# Tuning a helical minibinder against a bacterial peptidase A2 protein

The target was a bacterial peptidase A2 domain-containing protein, or possibly one domain of it. Its site combined strands with neighboring helices and loops, presenting aromatic, polar and charged side chains to a 79-residue minibinder.

Target sequence: MNEKYNSAKEWRKANYRKLKQYRGEWIIYTKDGVIAHHQDYRIMTQQIDLQNLKSSDYITERIYENEFVEPVKFFPVRFRTVKKHDWQPKYEVCLTFQNSKILEMLVDSGSDISLITFYLGTDLGYALSQGEVLSNGEGVGGIVQYVLRQVEMQIDDYTFSAPVAWLQNEDCQEVLLGREVVFDLFDIEFKQAEEKILFKYRG

Starting binder: GESPEEAAKRIVRQIVVIMAAIGDPEINKAIARGTVEYLLKLMSEEELNDALNELLQSSDDPELIDKVQYFLNALVRRD

Predicted starting complex, target first:
């Protein structure tokens, strides 16, 4: 294949990854590629002479602001049938915003950031703003939607602020203690044979 | 006489008012998909594409321009 395309639609199929550079913009493209782009439609069309193009030769499209955003990885877990250990590496954490909740969070070095369920975030006092844009994250069950919030965490005798991903998928039950902030503050030792986790403050 | 193209533009203008009131992008994308599926029973893909582009090119209404993106994308991204 000599990288020539017969239509704008064919160009798009072959080059869809190039579209991410145009997030939040209008684009016009032909079989030969993008010929105009701008966040404002009228400014975009001022950059070219559409009157000299057949309408069948170009495509006008909007690339949404949230398209092609790489999802935040919450956990690298791949499913296995594991029936020989019931122990999970959970640790007691107190989360505080408007309210406080003490719970056991699964310590997950494969998760970029800590994660709380929709209902836990609601119980802590978080709410969405009207029209707030949701972010996408990659989980074991596929793409999950979340918003970022700042929470006060207490682990052992140490209290600090950390971000959490507040899941918006009400059926998701994951409560994870991820790497952001937490793994900078603590060295974590997993002792599965003893069914224990130790947090050692680096302070 | 209203041509299919004129009907498409009228329908789109009416739905844009609804989309502005809804204000939810995911709901608006779904509305646009259904609307495009309906309009394609009345006209060709090329005719609808021309109507939508003409609507964009002839309008100074920022709300219309903003919401027409959902219809155009629904059409362009169809399999």
């Amino acid at each position: 294949m000599n990288e020539k395309y017969n239509s704008a639609k064919e160009w798009r199929k072959a080059n869809y990854r190039k579209l991410k550079q145009y997030r939040g913009e209008w684009i016009i493209y032909t079989k030969d590629g993008v010929i105009a782009h701008h966040q404002d439609y009228r400014i975009m069309t001022q950059q070219i002479d559409l009157q000299n193009l057949k309408s069948s030769d170009y495509i006008t499209e909007r690339i949404y602001e949230n398209e092609f955003v790489e999802p935040v990885k919450f956990f690298p877990v791949r499913f296995r049938t594991v029936k020989k250990h019931d122990w999970q590496p959970k640790y007691e954490v107190c989360l505080t915003f408007q309210n406080s909740k003490i719970l056991e969070m699964l310590v997950d070095s494969g998760s970029d950031i800590s994660l709380i369920t929709f209902y836990l975030g609601t119980d802590l006092g978080y709410a969405l703003s009207q029209g707030e844009v949701l972010s996408n994250g990659e989980g074991v069950g596929g793409i999950v939607q979340y918003v970022l919030r700042q929470v006060e965490m207490q682990i052992d005798d140490y209290t600090f602020s950390a971000p959490v991903a507040w899941l918006q998928n009400e059926d998701c039950q994951e409560v994870l203690l991820g790497r952001e902030v937490v793994f900078d503050l603590f060295d974590i030792e997993f002792k599965q044979a003893e069914e224990k986790i130790l947090f050692k403050y680096r302070g | 006489g209203e041509s299919p193209e004129e009907a498409a533009k009228r329908i789109v203008r009416q739905i844009v008012v609804i989309m502005a009131a809804i204000g939810d992008p995911e709901i608006n994308k779904a509305i646009a998909r259904g609307t495009v599926e309906y309009l394609l029973k009345l006209m060709s893909e090329e005719e609808l594409n021309d109507a939508l582009n003409e609507l964009l090119q002839s309008s100074d209404d920022p709300e219309l321009i903003d919401k027409v993106q959902y219809f155009l994308n629904a059409l362009v991204r169809r399999d």

All structures and binding outcomes here were computed, not measured. Each mutant was compared with the parent sequence, meaning the best design up to that point.

## Helices 3 and 4 against the target's strands

L56W/V76D was predicted to diminish binding greatly, and the mutant could not be placed reliably. In the parent sequence, Leu56 on helix 3 lay against the target's Trp26 and Tyr41, and Val76 on helix 4 against its Ile59. Tryptophan may have crowded the first patch, or aspartate may have put a charge on the second.

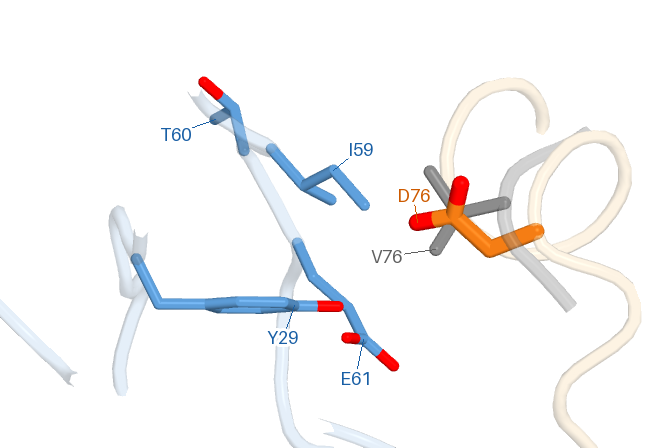
V76D laid onto the parent pose, with the old side chain gray, the new one orange, and target Tyr29, Ile59, Thr60 and Glu61 blue. In every panel, a dashed line is a polar contact in that particular model; the text follows the consensus of the predictions, so the two can differ.

E46L/N49D/N53D/R77L brought a large predicted loss and no dependable pose. Binder Glu46 and Asn49 had only grazed the target, but Asn53 had hydrogen-bonded to target Thr60. Binder Arg77 had formed salt bridges with target Glu61 and Glu67 and bonded to the Arg62 backbone. Leucine can do neither, a plausible but unisolated cause.

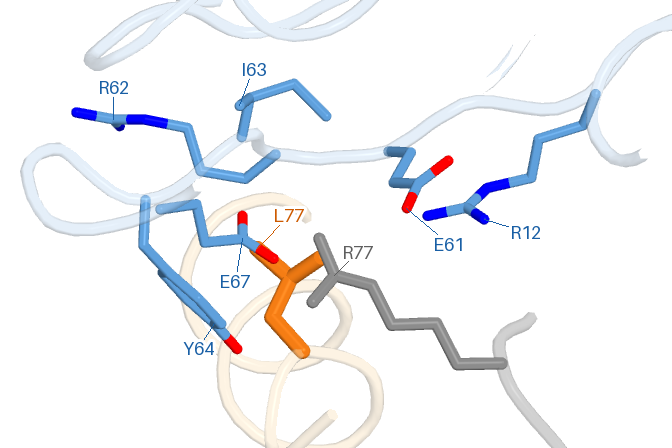
R77L laid onto the parent pose near target Arg12, Glu61, Arg62 and Glu67.

N49D/Q57F, on helix 3, was computed to be highly unfavorable, leaving the binding mode uncertain. Binder Asn49 had brushed target Ser55, and Gln57 had shared a backbone hydrogen bond with target Arg42. These contacts did not reveal whether the new charge or the bulky ring mattered more.

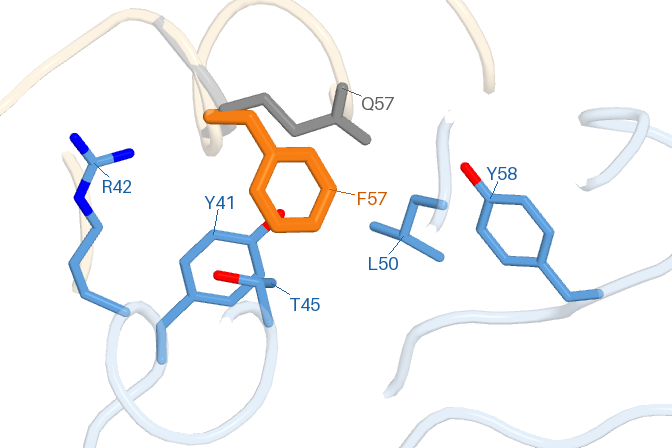
Q57F overlaid on the parent pose near target Tyr41, Arg42, Leu50 and Tyr58.

N53H/Q57F/N73H/V76L was predicted to be severely damaging, and no convincing complex emerged. All four positions had touched the target, with Asn73 on helix 4 bonding to the target's Tyr64 and Arg62 backbone. Enlarging them together may have kept the helices from seating.

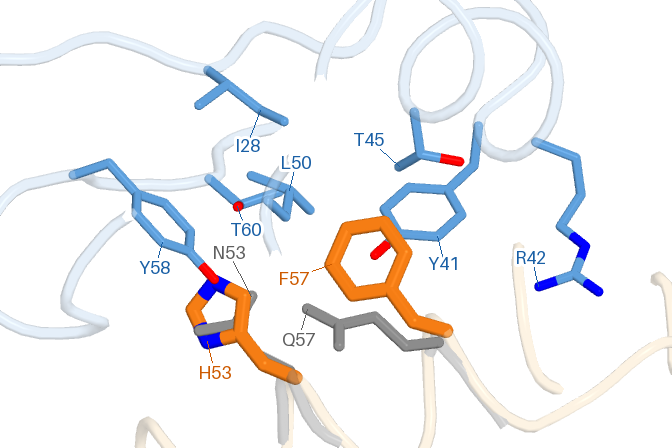
Q57F and N53H overlaid on the parent pose near target Tyr41, Arg42, Tyr58 and Thr60.

## Around the target's Trp26, Tyr41 and Tyr64

Q69A, on helix 4, was predicted to boost binding and was carried forward. Glutamine had rested against target Trp26, Arg62 and Tyr64, and alanine kept the first two. Binder Lys29 and Tyr70 also left Tyr64, and Asn73 lost its bond to it. Meanwhile, binder Ile65 reached target Trp26, Glu46 met target Ser56, and Gln57 bonded to target Tyr58. A small, helix-favoring residue probably let the binder settle differently.

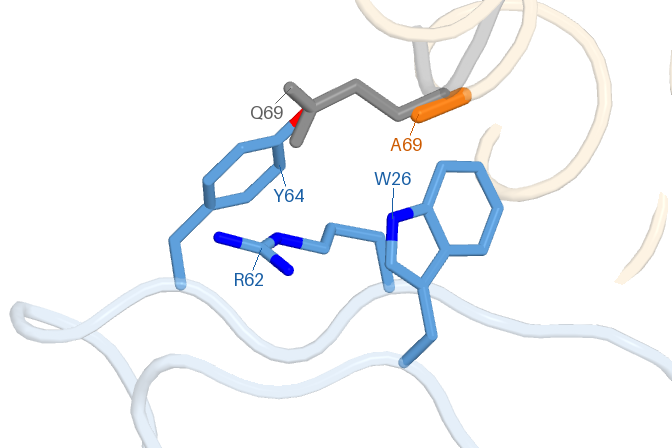
Q69A beside target Trp26, Arg62 and Tyr64.

K29E/N53H/Q57R/V76S gave a predicted loss. Binder position 29 stayed clear of the target, and His53 bonded to both target Tyr41 and Thr60. However, Arg57 traded the bond to target Tyr58 for a backbone bond with Arg42, and Ser76 kept target Ile59 but lost Glu61. The salt bridge from binder Glu45 to target Lys9 also vanished. The new contacts apparently did not repay those surrendered.

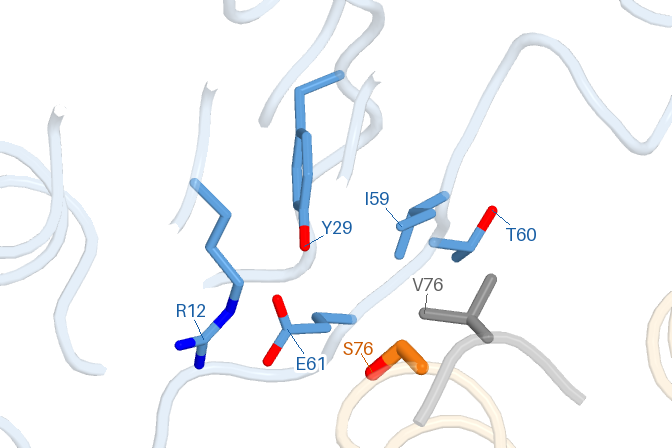
V76S beside target Ile59, Thr60 and Glu61.

N53Q/A69L was computed to be strongly unfavorable, with no trustworthy placement. Leucine may have restored unwelcome bulk against target Trp26 and Arg62, while the longer glutamine may have misaligned the amide that bonded to target Thr60.

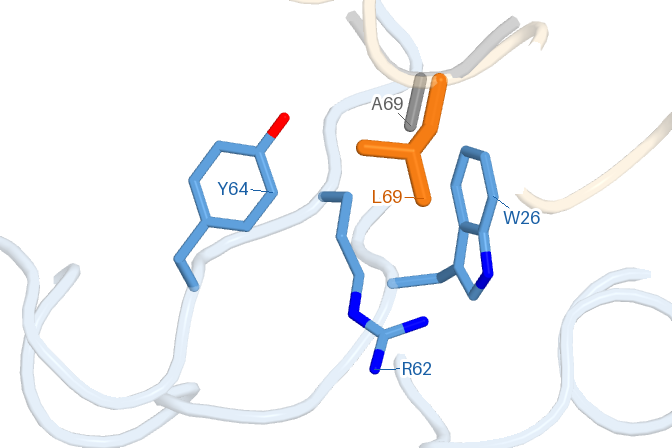
A69L beside target Trp26, Arg62 and Tyr64.

L56E alone was predicted to diminish binding sharply, and the pose became unresolved. Leucine had covered the target's Trp26 and Tyr41. A carboxylate there would probably have to shed water without gaining a compensating partner.

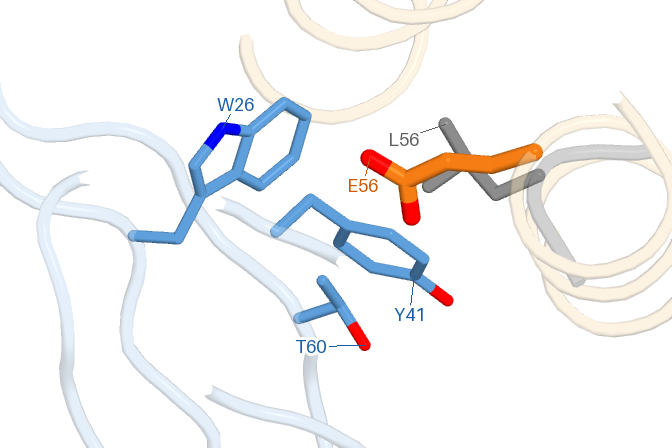
L56E laid onto the parent pose near target Trp26, Tyr41 and Thr60.

D66L, on helix 4, was predicted to be damaging. Aspartate had skimmed target Tyr64, and leucine merely skimmed target Arg62, so local contacts explained little. Binder Lys29 and Asn73 regained their contacts with Tyr64, a reminder that added contacts need not improve a design.

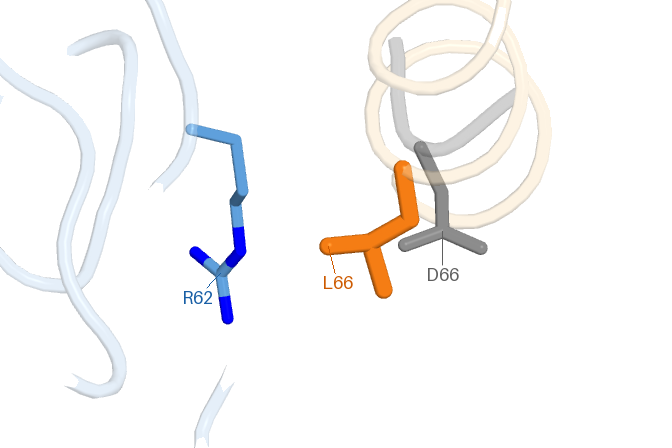
D66L beside target Arg62.

## Around the target's Tyr41, Tyr58 and Thr60

E45D/L56V/S59T/V68G produced a predicted gain, and all four replacements entered the parent sequence. The shorter Asp45 lost the salt bridge to target Lys9, and Val56 kept target Tyr41 but lost Trp26. Binder positions 59 and 68 made no lasting target contact before or after. The benefit may have been indirect: binder Asn49 now bonded to the backbone of target Tyr58, Asn53 leaned on that tyrosine, and Gln57 reached target Leu50. No single replacement could be credited.

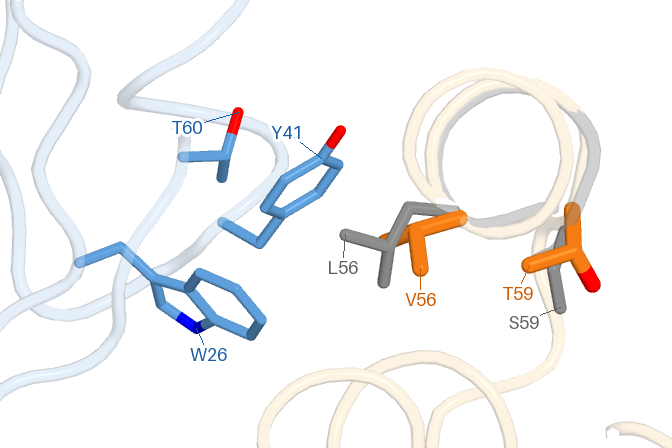
L56V and S59T with target Trp26, Tyr41 and Thr60.

N53K/L72F was computed to be unfavorable. On helix 4, Phe72 touched target Trp26 and Thr60 as leucine had. Lys53 gave up the Thr60 bond for one to target Tyr58, while binder Asn49 and Gln57 lost their own bonds to that tyrosine, suggesting a disturbed polar network.

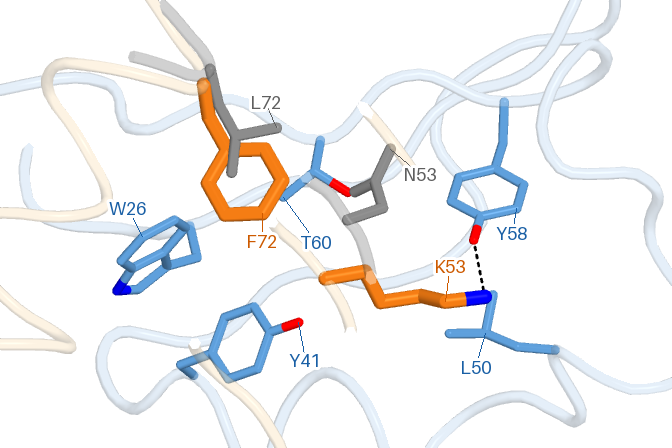
N53K and L72F with target Trp26, Tyr41, Tyr58 and Thr60.

For L72V/N73H, the predicted loss was large and no reliable arrangement was found. Valine may have been too short to replace leucine against target Trp26 and Thr60. Histidine may have failed to reproduce the bond from binder Asn73 to the target's Arg62 backbone, since a strand backbone has little freedom to adjust.

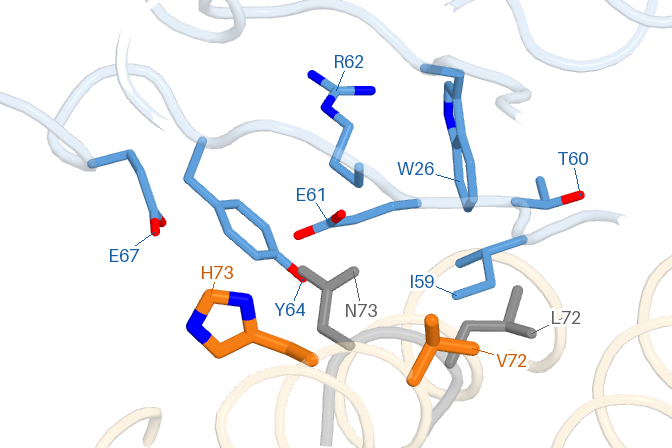
N73H and L72V with target Trp26, Thr60 and Arg62.

Q57R was predicted to be tolerated, with binding about unchanged, and was not carried forward. Arginine lay against target Tyr41 instead of touching Leu50 and bonding to Tyr58. Binder Glu46 regained target Ser56, while Asp50 lost its bond to target Ser55. These exchanges seemed to cancel out.

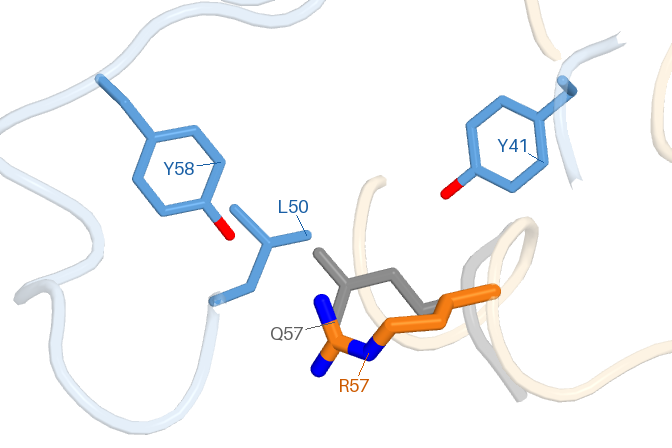
Q57R beside target Tyr41, Leu50 and Tyr58.

N53K by itself was predicted to diminish binding. Asparagine had fitted against target Tyr58 and bonded to Thr60, whereas lysine only brushed them and Tyr41. Binder Asn49 and Asp50 lost their hydrogen bonds to the target too. The short, neutral amide probably helped hold this stretch of helix 3 in place.

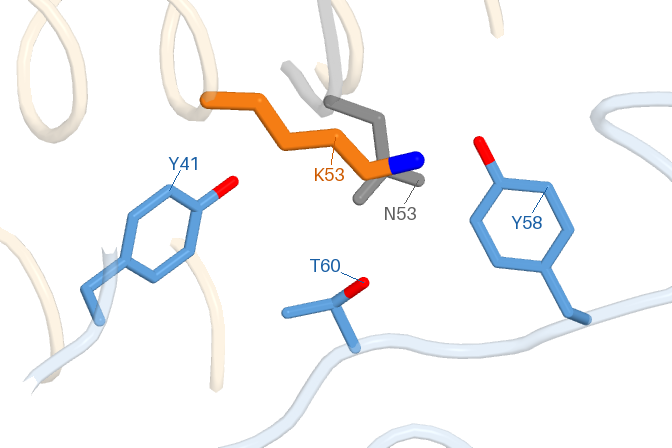
N53K beside target Tyr41, Tyr58 and Thr60.

N53I/R77Y was computed to be very unfavorable, with no credible docking. Isoleucine's side chain cannot hydrogen-bond to target Thr60, and tyrosine lacks the charge to pair with target Glu61 and Glu67. Either or both could have been responsible.

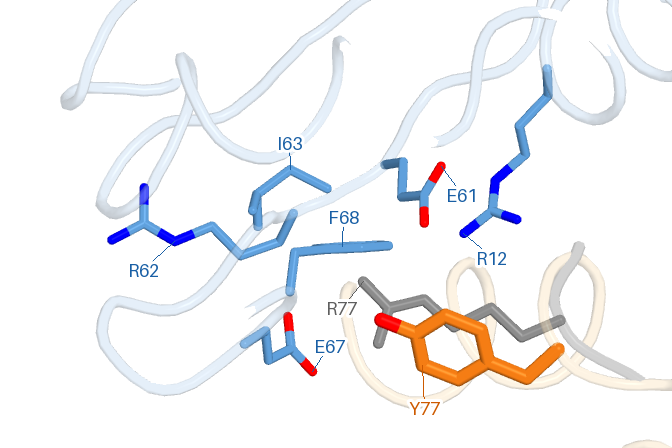
R77Y overlaid on the parent pose near target Arg12, Glu61, Arg62 and Glu67.

N53H/V56L/Q57N/A69P was predicted to be heavily damaging, and its position on the target remained unclear. Proline lacks a backbone amide hydrogen and may have distorted helix 4 where alanine had met target Trp26 and Arg62. The replacements at 53 and 57 may also have upset the contacts around target Tyr58.

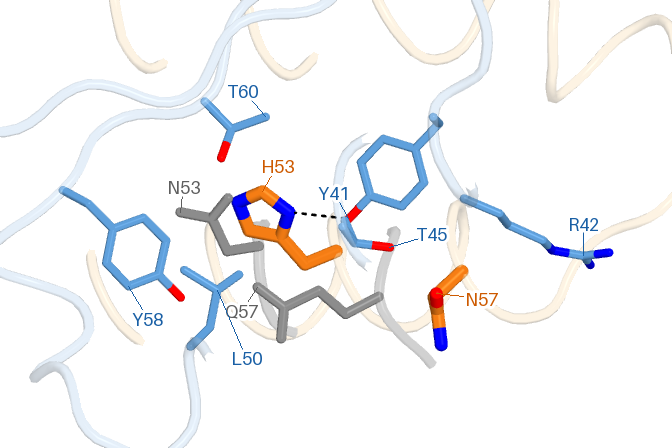
N53H and Q57N with target Tyr41, Leu50, Tyr58 and Thr60.

E54H/V56L was predicted to be advantageous, and both replacements were kept. Leucine again spanned target Trp26 and Tyr41, where valine had reached only the tyrosine, and binder Glu46 returned to target Ser56. Position 54 on helix 3 had no persistent target contact with either residue. Fuller aromatic packing was the likelier explanation, although removing a negative charge could have contributed.

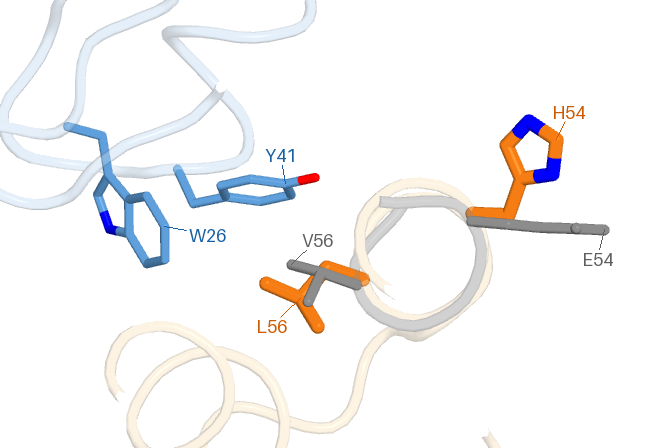
V56L and E54H with target Trp26 and Tyr41.

## The interface as a whole

That mutant was the best overall, with a large predicted gain over the start and a confidently modelled interface. Its net replacements were E45D/E54H/S59T/V68G/Q69A, and in this complex its Asp45 formed a salt bridge with target Lys9.

Final binder: GESPEEAAKRIVRQIVVIMAAIGDPEINKAIARGTVEYLLKLMSDEELNDALNHLLQSTDDPELIDKGAYFLNALVRRD

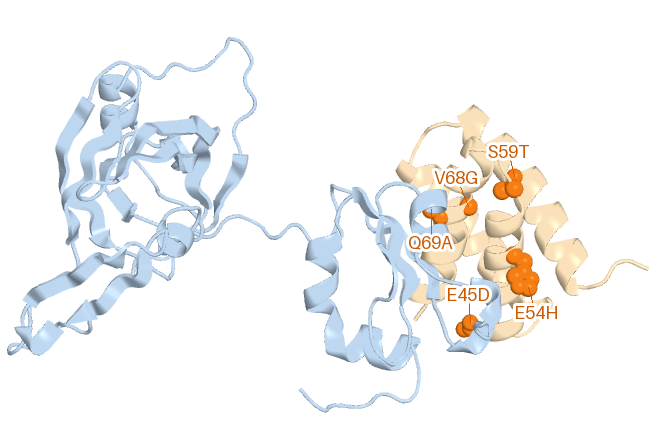
The final complex, with the target pale blue, the binder pale orange, and side chains that differ from the start as orange spheres.

The predictions favored a nonpolar center, with binder Leu56 and Ile65 against the target's Trp26 and Tyr41, and a small alanine at 69 against its Trp26 and Arg62. Binder Leu72 and Val76 extended the packing along the target strand from Ile59 to Glu61.

Around this center, the favored designs kept neutral amides: binder Asn53 for target Thr60, Asn49 for the target's Ser55 and Tyr58 backbones, and Asn73 for its Arg62 backbone. Position 57 accepted glutamine or arginine. They also kept complementary charges, with binder Arg77 facing target Glu61 and Glu67, and binder Asp60 facing target Arg42. Positions 49, 72, 73, 76 and 77 were changed only in combination, and 60 and 65 never, so their individual needs remained inferred.

The predictions argued most directly against glutamate at 56, lysine at 53 and leucine at 66. With less certainty, they also discouraged bulk or proline at 69, phenylalanine at 57, histidine at 73, polar residues at 76 and loss of the positive charge at 77.